The site on sporulation protein YqfC posed a mixed chemical problem. Its strands and loops set greasy side chains (V41, I67, I70) and tyrosines (Y38, Y44, Y69) beside positive charges (K68, R71, K72). A binder had to cover the nonpolar surface while leaving charges and backbone groups with partners or water.

Target sequence: MESFKKKIYGVVDIPKETFLNIPLATIVGNEEIVIENYKAVIDYKPESIRINTKIGQVNISGKNMNIKYIRKDEIFITGVIKNIQYGS

Starting nanobody, numbered sequentially like the target: QVQLVESGGGLAKPGGSLRLSCVATGTIGELYTMGWYRQAPGKDRELVAEIVSDGRTDYADSVKGRFTISRDDAKNAVYLQMSDLKSEDTAVYYCNIHFLPPGSGYRPPAEYWGQGTRVTVSS

Modelled complex:
């Protein structure tokens, strides 16, 4: 948790207050996505994962996707990611 | 309901070792993170170590190389092996779990804490 945020954001030197309560999606290639500051899982299928956040739903579409782990503030998704859409 | 049962705290001398145990009762599903936090008097609770359901671990910088977290999936248990203890490790240690409740529909992650076990390191 701490180390992932530090590893990615420490390189970019993003201020901490930027992450507070705002959902943050980090994408590595087209195979990994981490959603931070999420509220809940709404739907979980290999082709569609939907996450509720403070600013609305985050809809992740792809193939063979699964949630690899969760933490209080963090959900890590792997698979073939094709689309990330906010809203609806 | 999930309950966390902790054991293994106590008194140690500097350089000594202790092993903390935490067993989760109830249904936690396949997606979880279990771990240990600690709180010294007058300080905020801080993460010590955690292990996610896929086996990945993470440690606070202050305990790296001295503490090891492990789990036993058959028992829904996690352990914290504490070695080379220092007076700065004196705190109440709390077991914690975050998990995605099994089922369908809207599912916020669930969180539970143990009641804490006291670790005192003094010469």
């Amino acid at each position: 948790m701490e180390s992932f945020k530090k590893k990615i954001y420490g390189v970019v030197d993003i201020p901490k207050e930027t992450f507070l309560n705002i959902p943050l999606a980090t994408i590595v290639g087209n195979e990994e996505i981490v959603i931070e500051n999420y509220k809940a899982v709404i739907d979980y299928k290999p082709e569609s994962i939907r996450i509720n956040t403070k600013i609305g739903q985050v809809n992740i579409s792809g193939k063979n996707m699964n949630i690899k782990y969760i933490r209080k503030d963090e959900i890590f998704i792997t698979g073939v990611i094709k689309n990330i859409q906010y809203g609806s | 309901q999930v309950q966390l049962v902790e054991s293994g705290g106590g008194l140690a001398k500097p350089g000594g070792s202790l092993r903390l145990s935490c067993v989760a009762t109830g249904t936690i599903g396949e997606l979880y993170t279990m771990g240990w936090y600690r709180q010294a008097p007058g300080k905020d609770r801080e993460l010590v170590a955690e292990i996610v359901s896929d086996g990945r671990t993470d440690y606070a910088d202050s305990v790296k190389g001295r503490f090891t977290i492990s789990r036993d999936d058959a028992k829904n248990a996690v352990y914290l092996q504490m070695s080379d203890l220092k007076s700065e490790d004196t705190a109440v240690y709390y077991c914690n779990i975050h998990f995605l409740p099994p089922g369908s529909g809207y599912r916020p992650p669930a969180e539970y804490w143990g009641q804490g076990t006291r670790v005192t390191v003094s010469s």

Every structure and binding effect described here was computed, and none was measured.

The starting nanobody was the first working design. Its E50 paired with target R71, its T33 and R107 hydrogen-bonded to the backbone of target I70 and V41, and its CDR3 loop lay across target Y38, A40 and I42.

## Mutant 1: G105S

G105S was predicted to be harmless and was not kept. Like glycine, serine at this CDR3 position only grazed target V41 and I42, so its hydroxyl apparently had little to do.

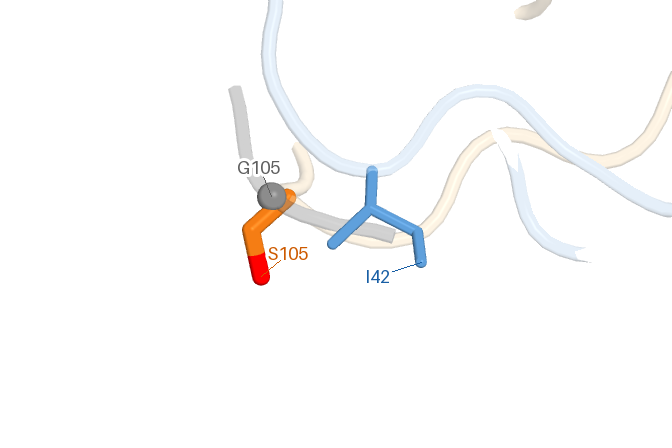
G105S near target I42, with the old side chain in gray, the new one in orange and target residues in blue. Dashes in these pictures mark polar contacts in a single prediction; a bond that most other predictions lack is treated as absent in the text.

## Mutant 2: V52P

V52P, in CDR2, left the score essentially level and was set aside. Valine had touched target Y69 and R71, while proline held only Y69, suggesting that the small contact with R71 mattered little.

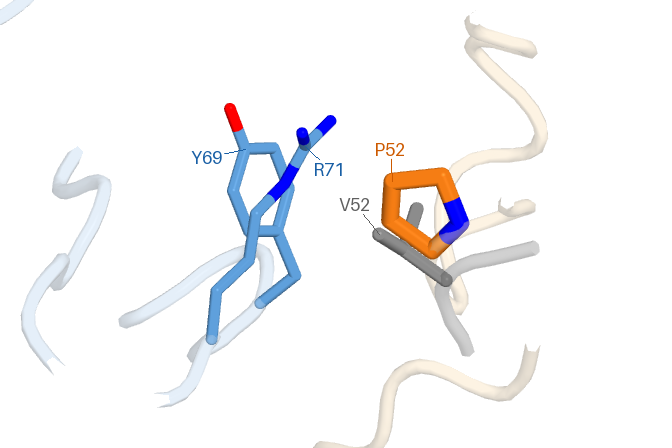
V52P beside target Y69 and R71.

## Mutant 3: D54M/D58E

The CDR2 pair D54M/D58E was predicted to be harmless, and the working design stood. Position 54 stayed marginal, brushing target K68. Position 58 exchanged a hydrogen bond to the backbone of target M1 for packing against that residue.

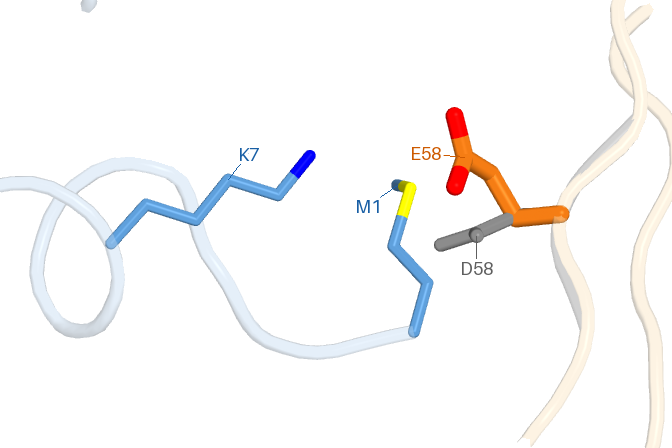
D58E near target M1 and K7, with the old binder laid onto the new pose.

## Mutant 4: D54E/F99R/R107D

D54E/F99R/R107D was far inferior by the score, and no reliable complex emerged. Binder D54 and F99 had been peripheral, whereas R107 had bonded backbone to backbone with target V41. Reversing its charge was one suspect among three.

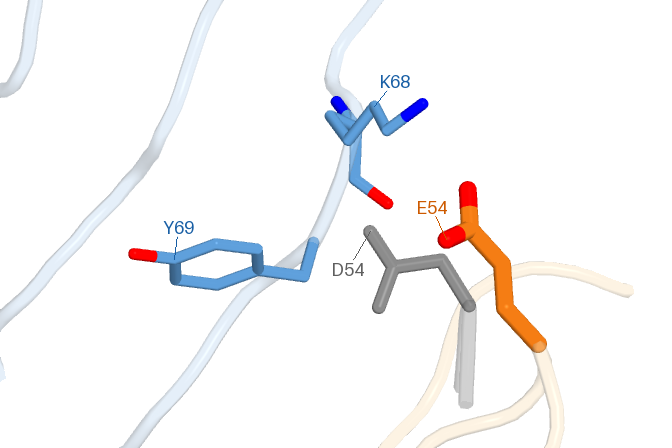
D54E with target K68 and Y69.

## Mutant 5: G105S/R107D

G105S/R107D was predicted to be harmful and gave no dependable pose. Since G105S alone had been neutral, R107D was the likely cause.

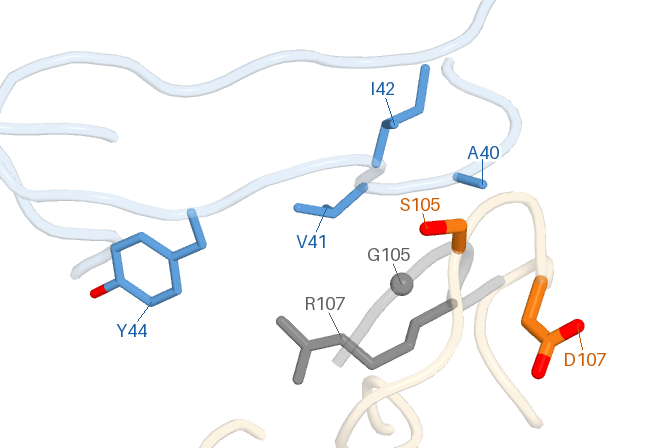
R107D and G105S near target A40, V41, I42 and Y44.

## Mutant 6: R107T

R107T alone was inferior by the score, again leaving the pose uncertain. The side chain therefore mattered even though the original bond to target V41 used only backbone atoms. Short polar residues may support or shelter that pairing poorly.

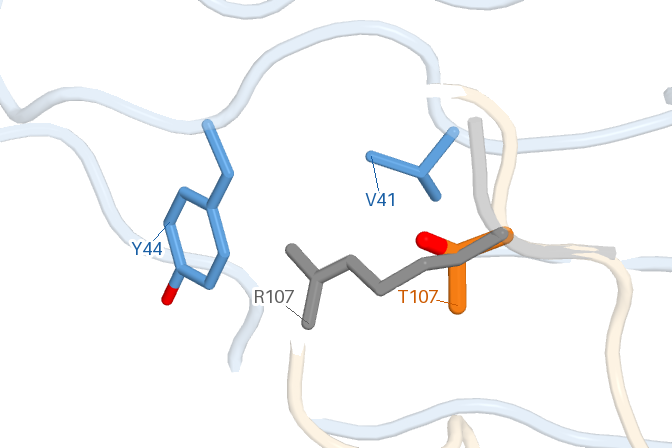
R107T beside target V41 and Y44.

## Mutant 7: L31F/E50R/P109A

L31F/E50R/P109A was predicted to be very harmful, and the model could not place the binder with confidence. The original residues had packed against target I67, paired with R71 and rested on Y38, respectively. Arginine facing R71 would be expected to repel, but no edit was tested separately.

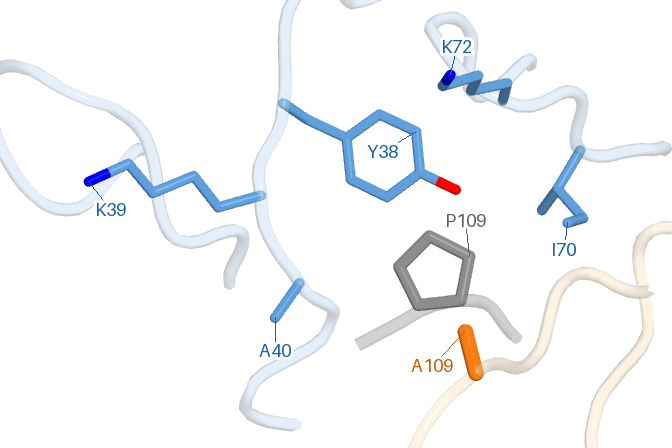
P109A near target Y38, K39 and A40, with the mutant laid onto the earlier pose.

## Mutant 8: D54G/R107Y/P108V

D54G/R107Y/P108V scored about even with the working design and was not adopted. Binder Y107 preserved the backbone bond and leaned on target V41 and Y44, so a large ring could stand in for arginine here. V108 loosened the contact with target A40, and G54 had no lasting partner. Gains and losses may have cancelled.

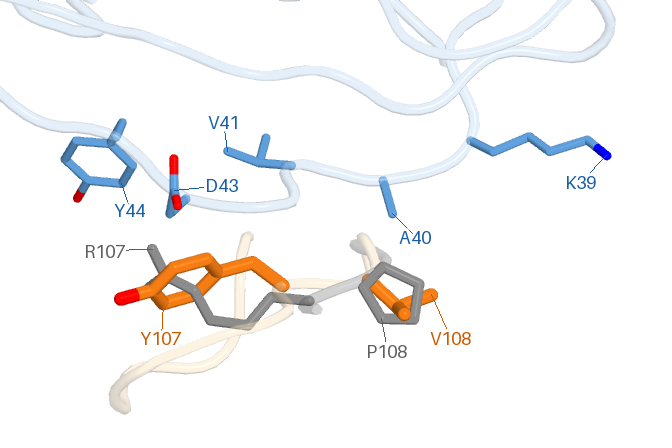
R107Y and P108V among target K39, A40, V41 and Y44.

## Mutant 9: S53H

S53H was predicted to be helpful and became the working design. Serine in CDR2 had only skimmed target K68 and Y69, but histidine hydrogen-bonded to the backbone of I67. Its longer reach probably let it satisfy that strand edge. Nearby, binder R56 moved from target Y69 to K68, and L31 gained target Y44.

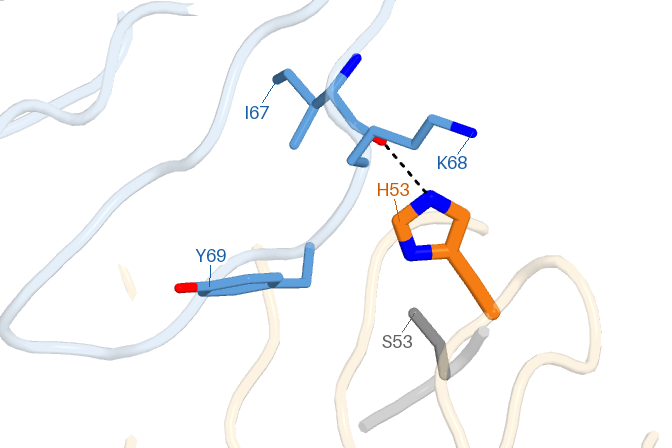
S53H beside target I67, K68 and Y69.

## Mutant 10: Y32R/E50D/L100F

Y32R/E50D/L100F proved inferior by the score, and the pose shifted. Binder D50 retained the salt bridge to target R71, and R32 found no steady partner. F100 lay on target Y44 and I67 instead of V41 and I70, and the new H53 bond vanished. The larger ring may have displaced the binder.

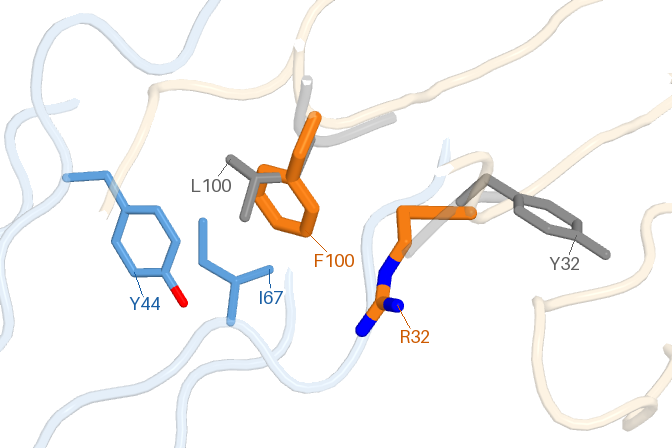
L100F and Y32R near target Y44 and I67, with the old binder laid onto the new pose.

## Mutant 11: L31F/D58N/L100F

For L31F/D58N/L100F the prediction was severely harmful, with no trustworthy pose. Binder L31 had covered target Y44, L100 had covered V41 and I70, and D58 had touched M1. Two new rings might have crowded the nonpolar patch, though the lost charge could also have contributed.

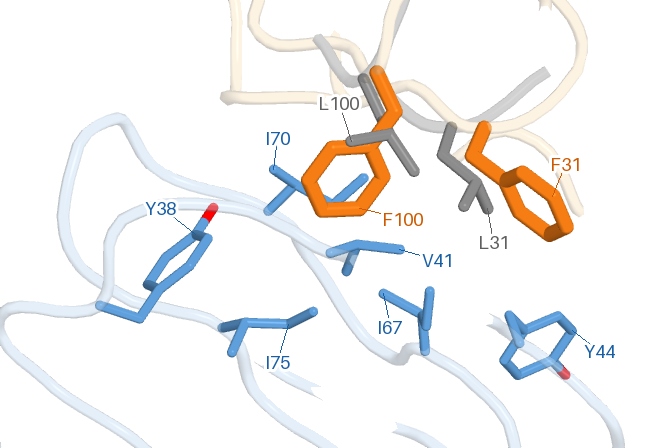
L100F and L31F with target V41, Y44, I67 and I70.

## Mutant 12: L31A/R56F/R107K

L31A/R56F/R107K was inferior by the score. Binder A31 touched target I67 instead of Y44. F56 turned to target F4, removing a like-charge encounter with K68 but also a hydrogen bond to its backbone. K107 kept the bond to target V41, which pointed tentatively toward the other two edits.

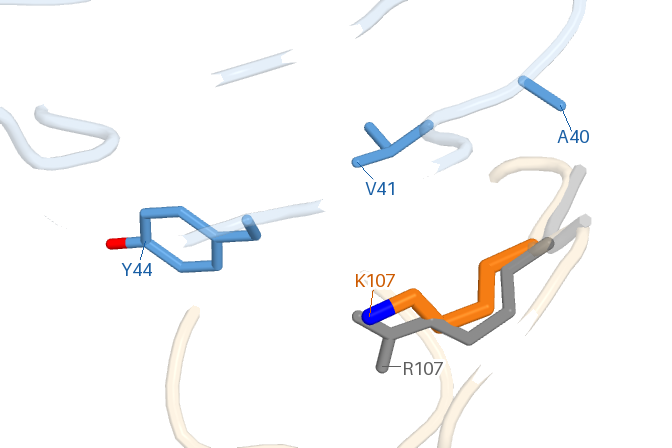
R107K near target A40, V41 and Y44.

## Mutant 13: H98P

H98P, in CDR3, was predicted to be strongly harmful, and the complex became uncertain. Histidine had rested on target R71 and bonded to the backbone of K72. Proline lacks a backbone NH and restricts the chain, so it may have distorted the base of the loop.

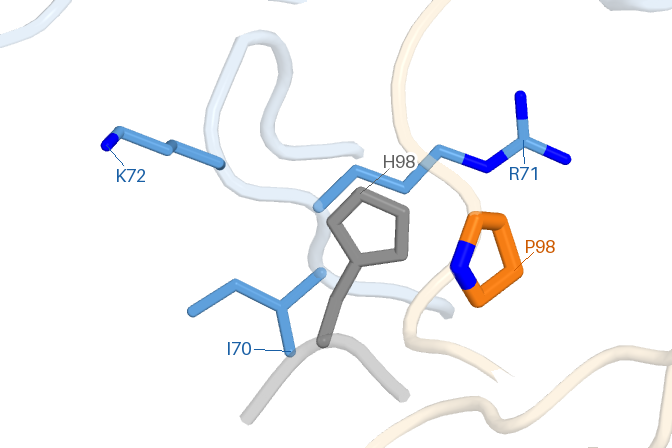
H98P near target I70, R71 and K72, with the mutant laid onto the earlier pose.

## Mutant 14: F99L/P108Y

F99L/P108Y was superior by the score and joined S53H in the working design. Position 99 had no steady contact before or after, and Y108 sat on target A40 as proline had. Elsewhere, binder E50 gained a salt bridge to target K7, while Y106 lost its bond to target N52. These contacts did not clearly explain the gain or assign it to either edit.

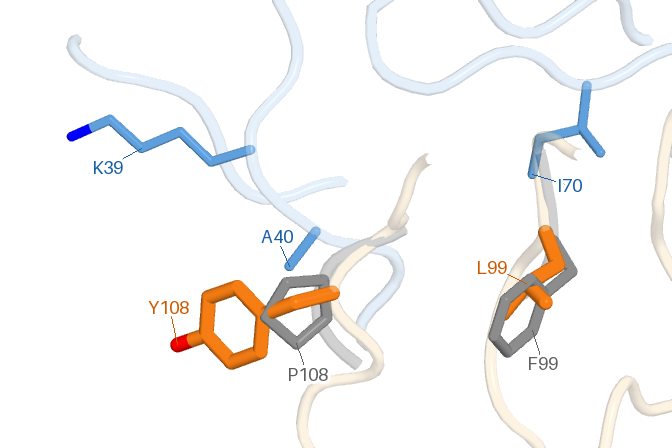
P108Y and F99L near target K39, A40 and I70.

## Mutant 15: L31R/L100Y

L31R/L100Y came out far inferior by the score, without a credible pose. The two leucines had covered target Y44, I67, V41 and I70. A charge and a bulky polar ring probably suited that greasy surface poorly.

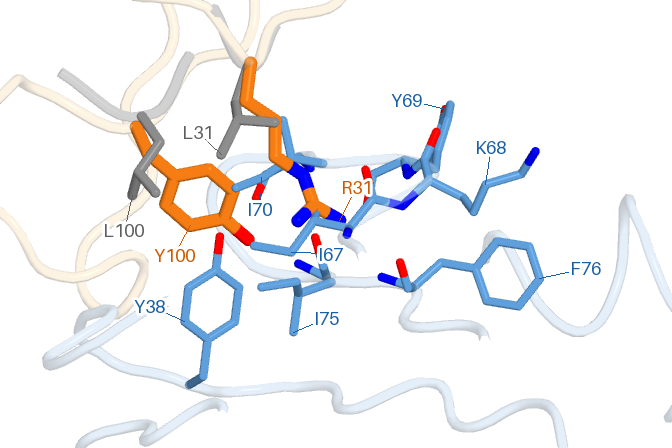
L31R and L100Y near target Y38, I67 and I70, with the mutant laid onto the earlier pose.

## Mutant 16: Y32F/G105V

Y32F/G105V was predicted to be harmful. Binder position 32 still only brushed target I70, and position 105 V41 and I42, so the contacts offered no explanation. Branched valine may have strained a loop that accepted glycine and serine.

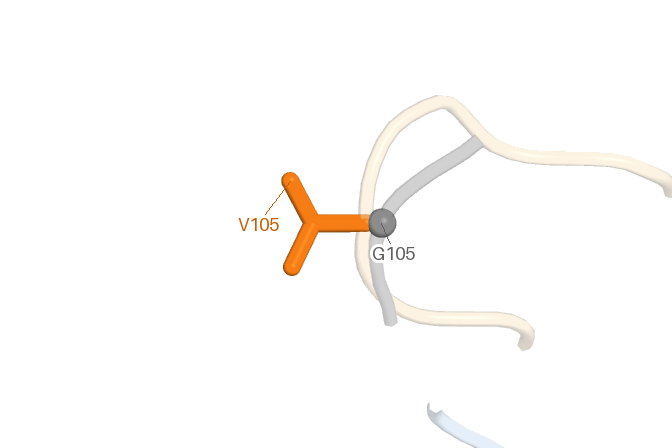
G105V, with no target residue close enough to be drawn.

## Mutant 17: D54E

D54E alone was far inferior by the score and yielded no reliable pose. In this working design, D54 formed a salt bridge with target K68. Glutamate may have misplaced the charge, although the size of the loss was unexplained. The same edit might also have hurt mutant 4.

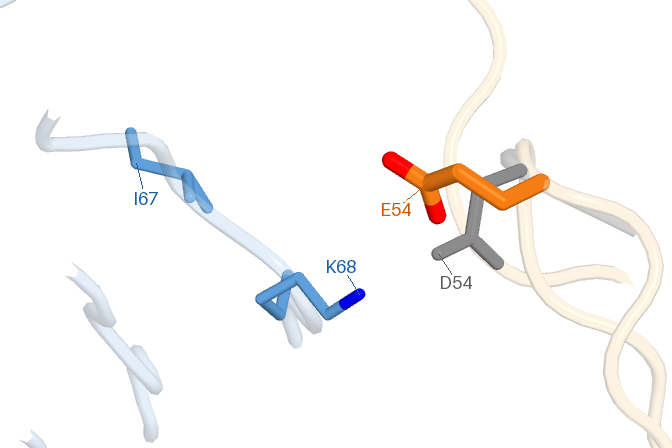
D54E near target I67 and K68, with the mutant laid onto the earlier pose.

## Mutant 18: V52F/D54Q/H98L

V52F/D54Q/H98L was predicted to be helpful, and all three edits were carried forward. Binder F52 spanned target Y69 and R71, where valine had by then reached only Y69. Q54 replaced the salt bridge with hydrogen bonds to target N66 and the I67 backbone; its amide can donate such bonds, as a carboxylate cannot. L98 gave up histidine's hydrogen bond but packed along target I70, R71 and K72. The individual contributions remained unresolved.

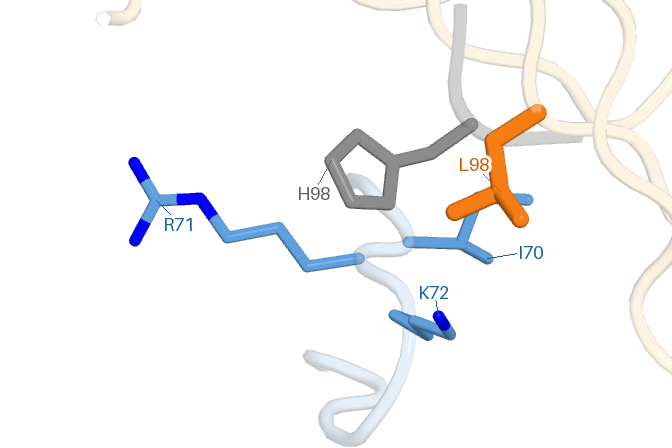
H98L against target I70, R71 and K72.

## Mutant 19: F52Y

F52Y was predicted to be harmless but brought no gain, so F52 stayed. Tyrosine kept target Y69 and swapped packing on R71 for a hydrogen bond, while binder R56 lost its contact with Y69. The trade appeared even.

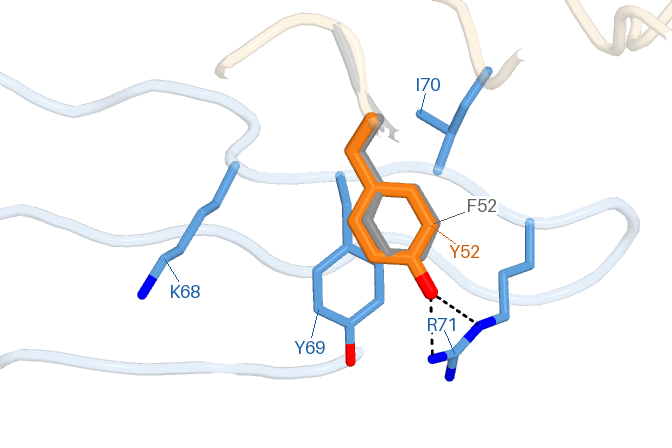
F52Y among target K68, Y69, I70 and R71.

## What the target wanted

Mutant 18 was the best overall, carrying V52F/S53H/D54Q/H98L/F99L/P108Y. It was far superior to the start by the score, with a confidently predicted interface.

Final sequence: QVQLVESGGGLAKPGGSLRLSCVATGTIGELYTMGWYRQAPGKDRELVAEIFHQGRTDYADSVKGRFTISRDDAKNAVYLQMSDLKSEDTAVYYCNILLLPPGSGYRYPAEYWGQGTRVTVSS

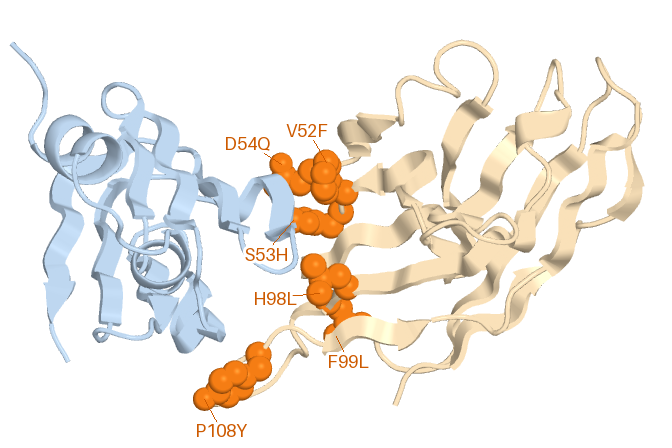
The final complex, with the target pale blue, the binder pale orange and side chains that differ from the start as orange spheres.

The predictions favored hydrogen-bond partners for the target's exposed backbone: binder H53 and Q54 at I67, T33 at I70 and R107 at V41. Only S53H earned its gain in isolation. They also favored leucines at binder 31, 98 and 100 over the nonpolar surface, and an aromatic ring at 52 across target Y69 and R71. Binder Y106, Y108 and P109 covered the stretch around target Y38 and A40. Acidic side chains met the positive charges, with binder E50 and D58 at target R71 and E111 at K72.

The clearest things to avoid in the binder were proline at 98, glutamate at 54 and short polar residues at 107, where arginine or tyrosine fitted. Larger residues at 31 and 100, and arginine at 50, were also predicted to be unfavorable, though only in combination with other edits.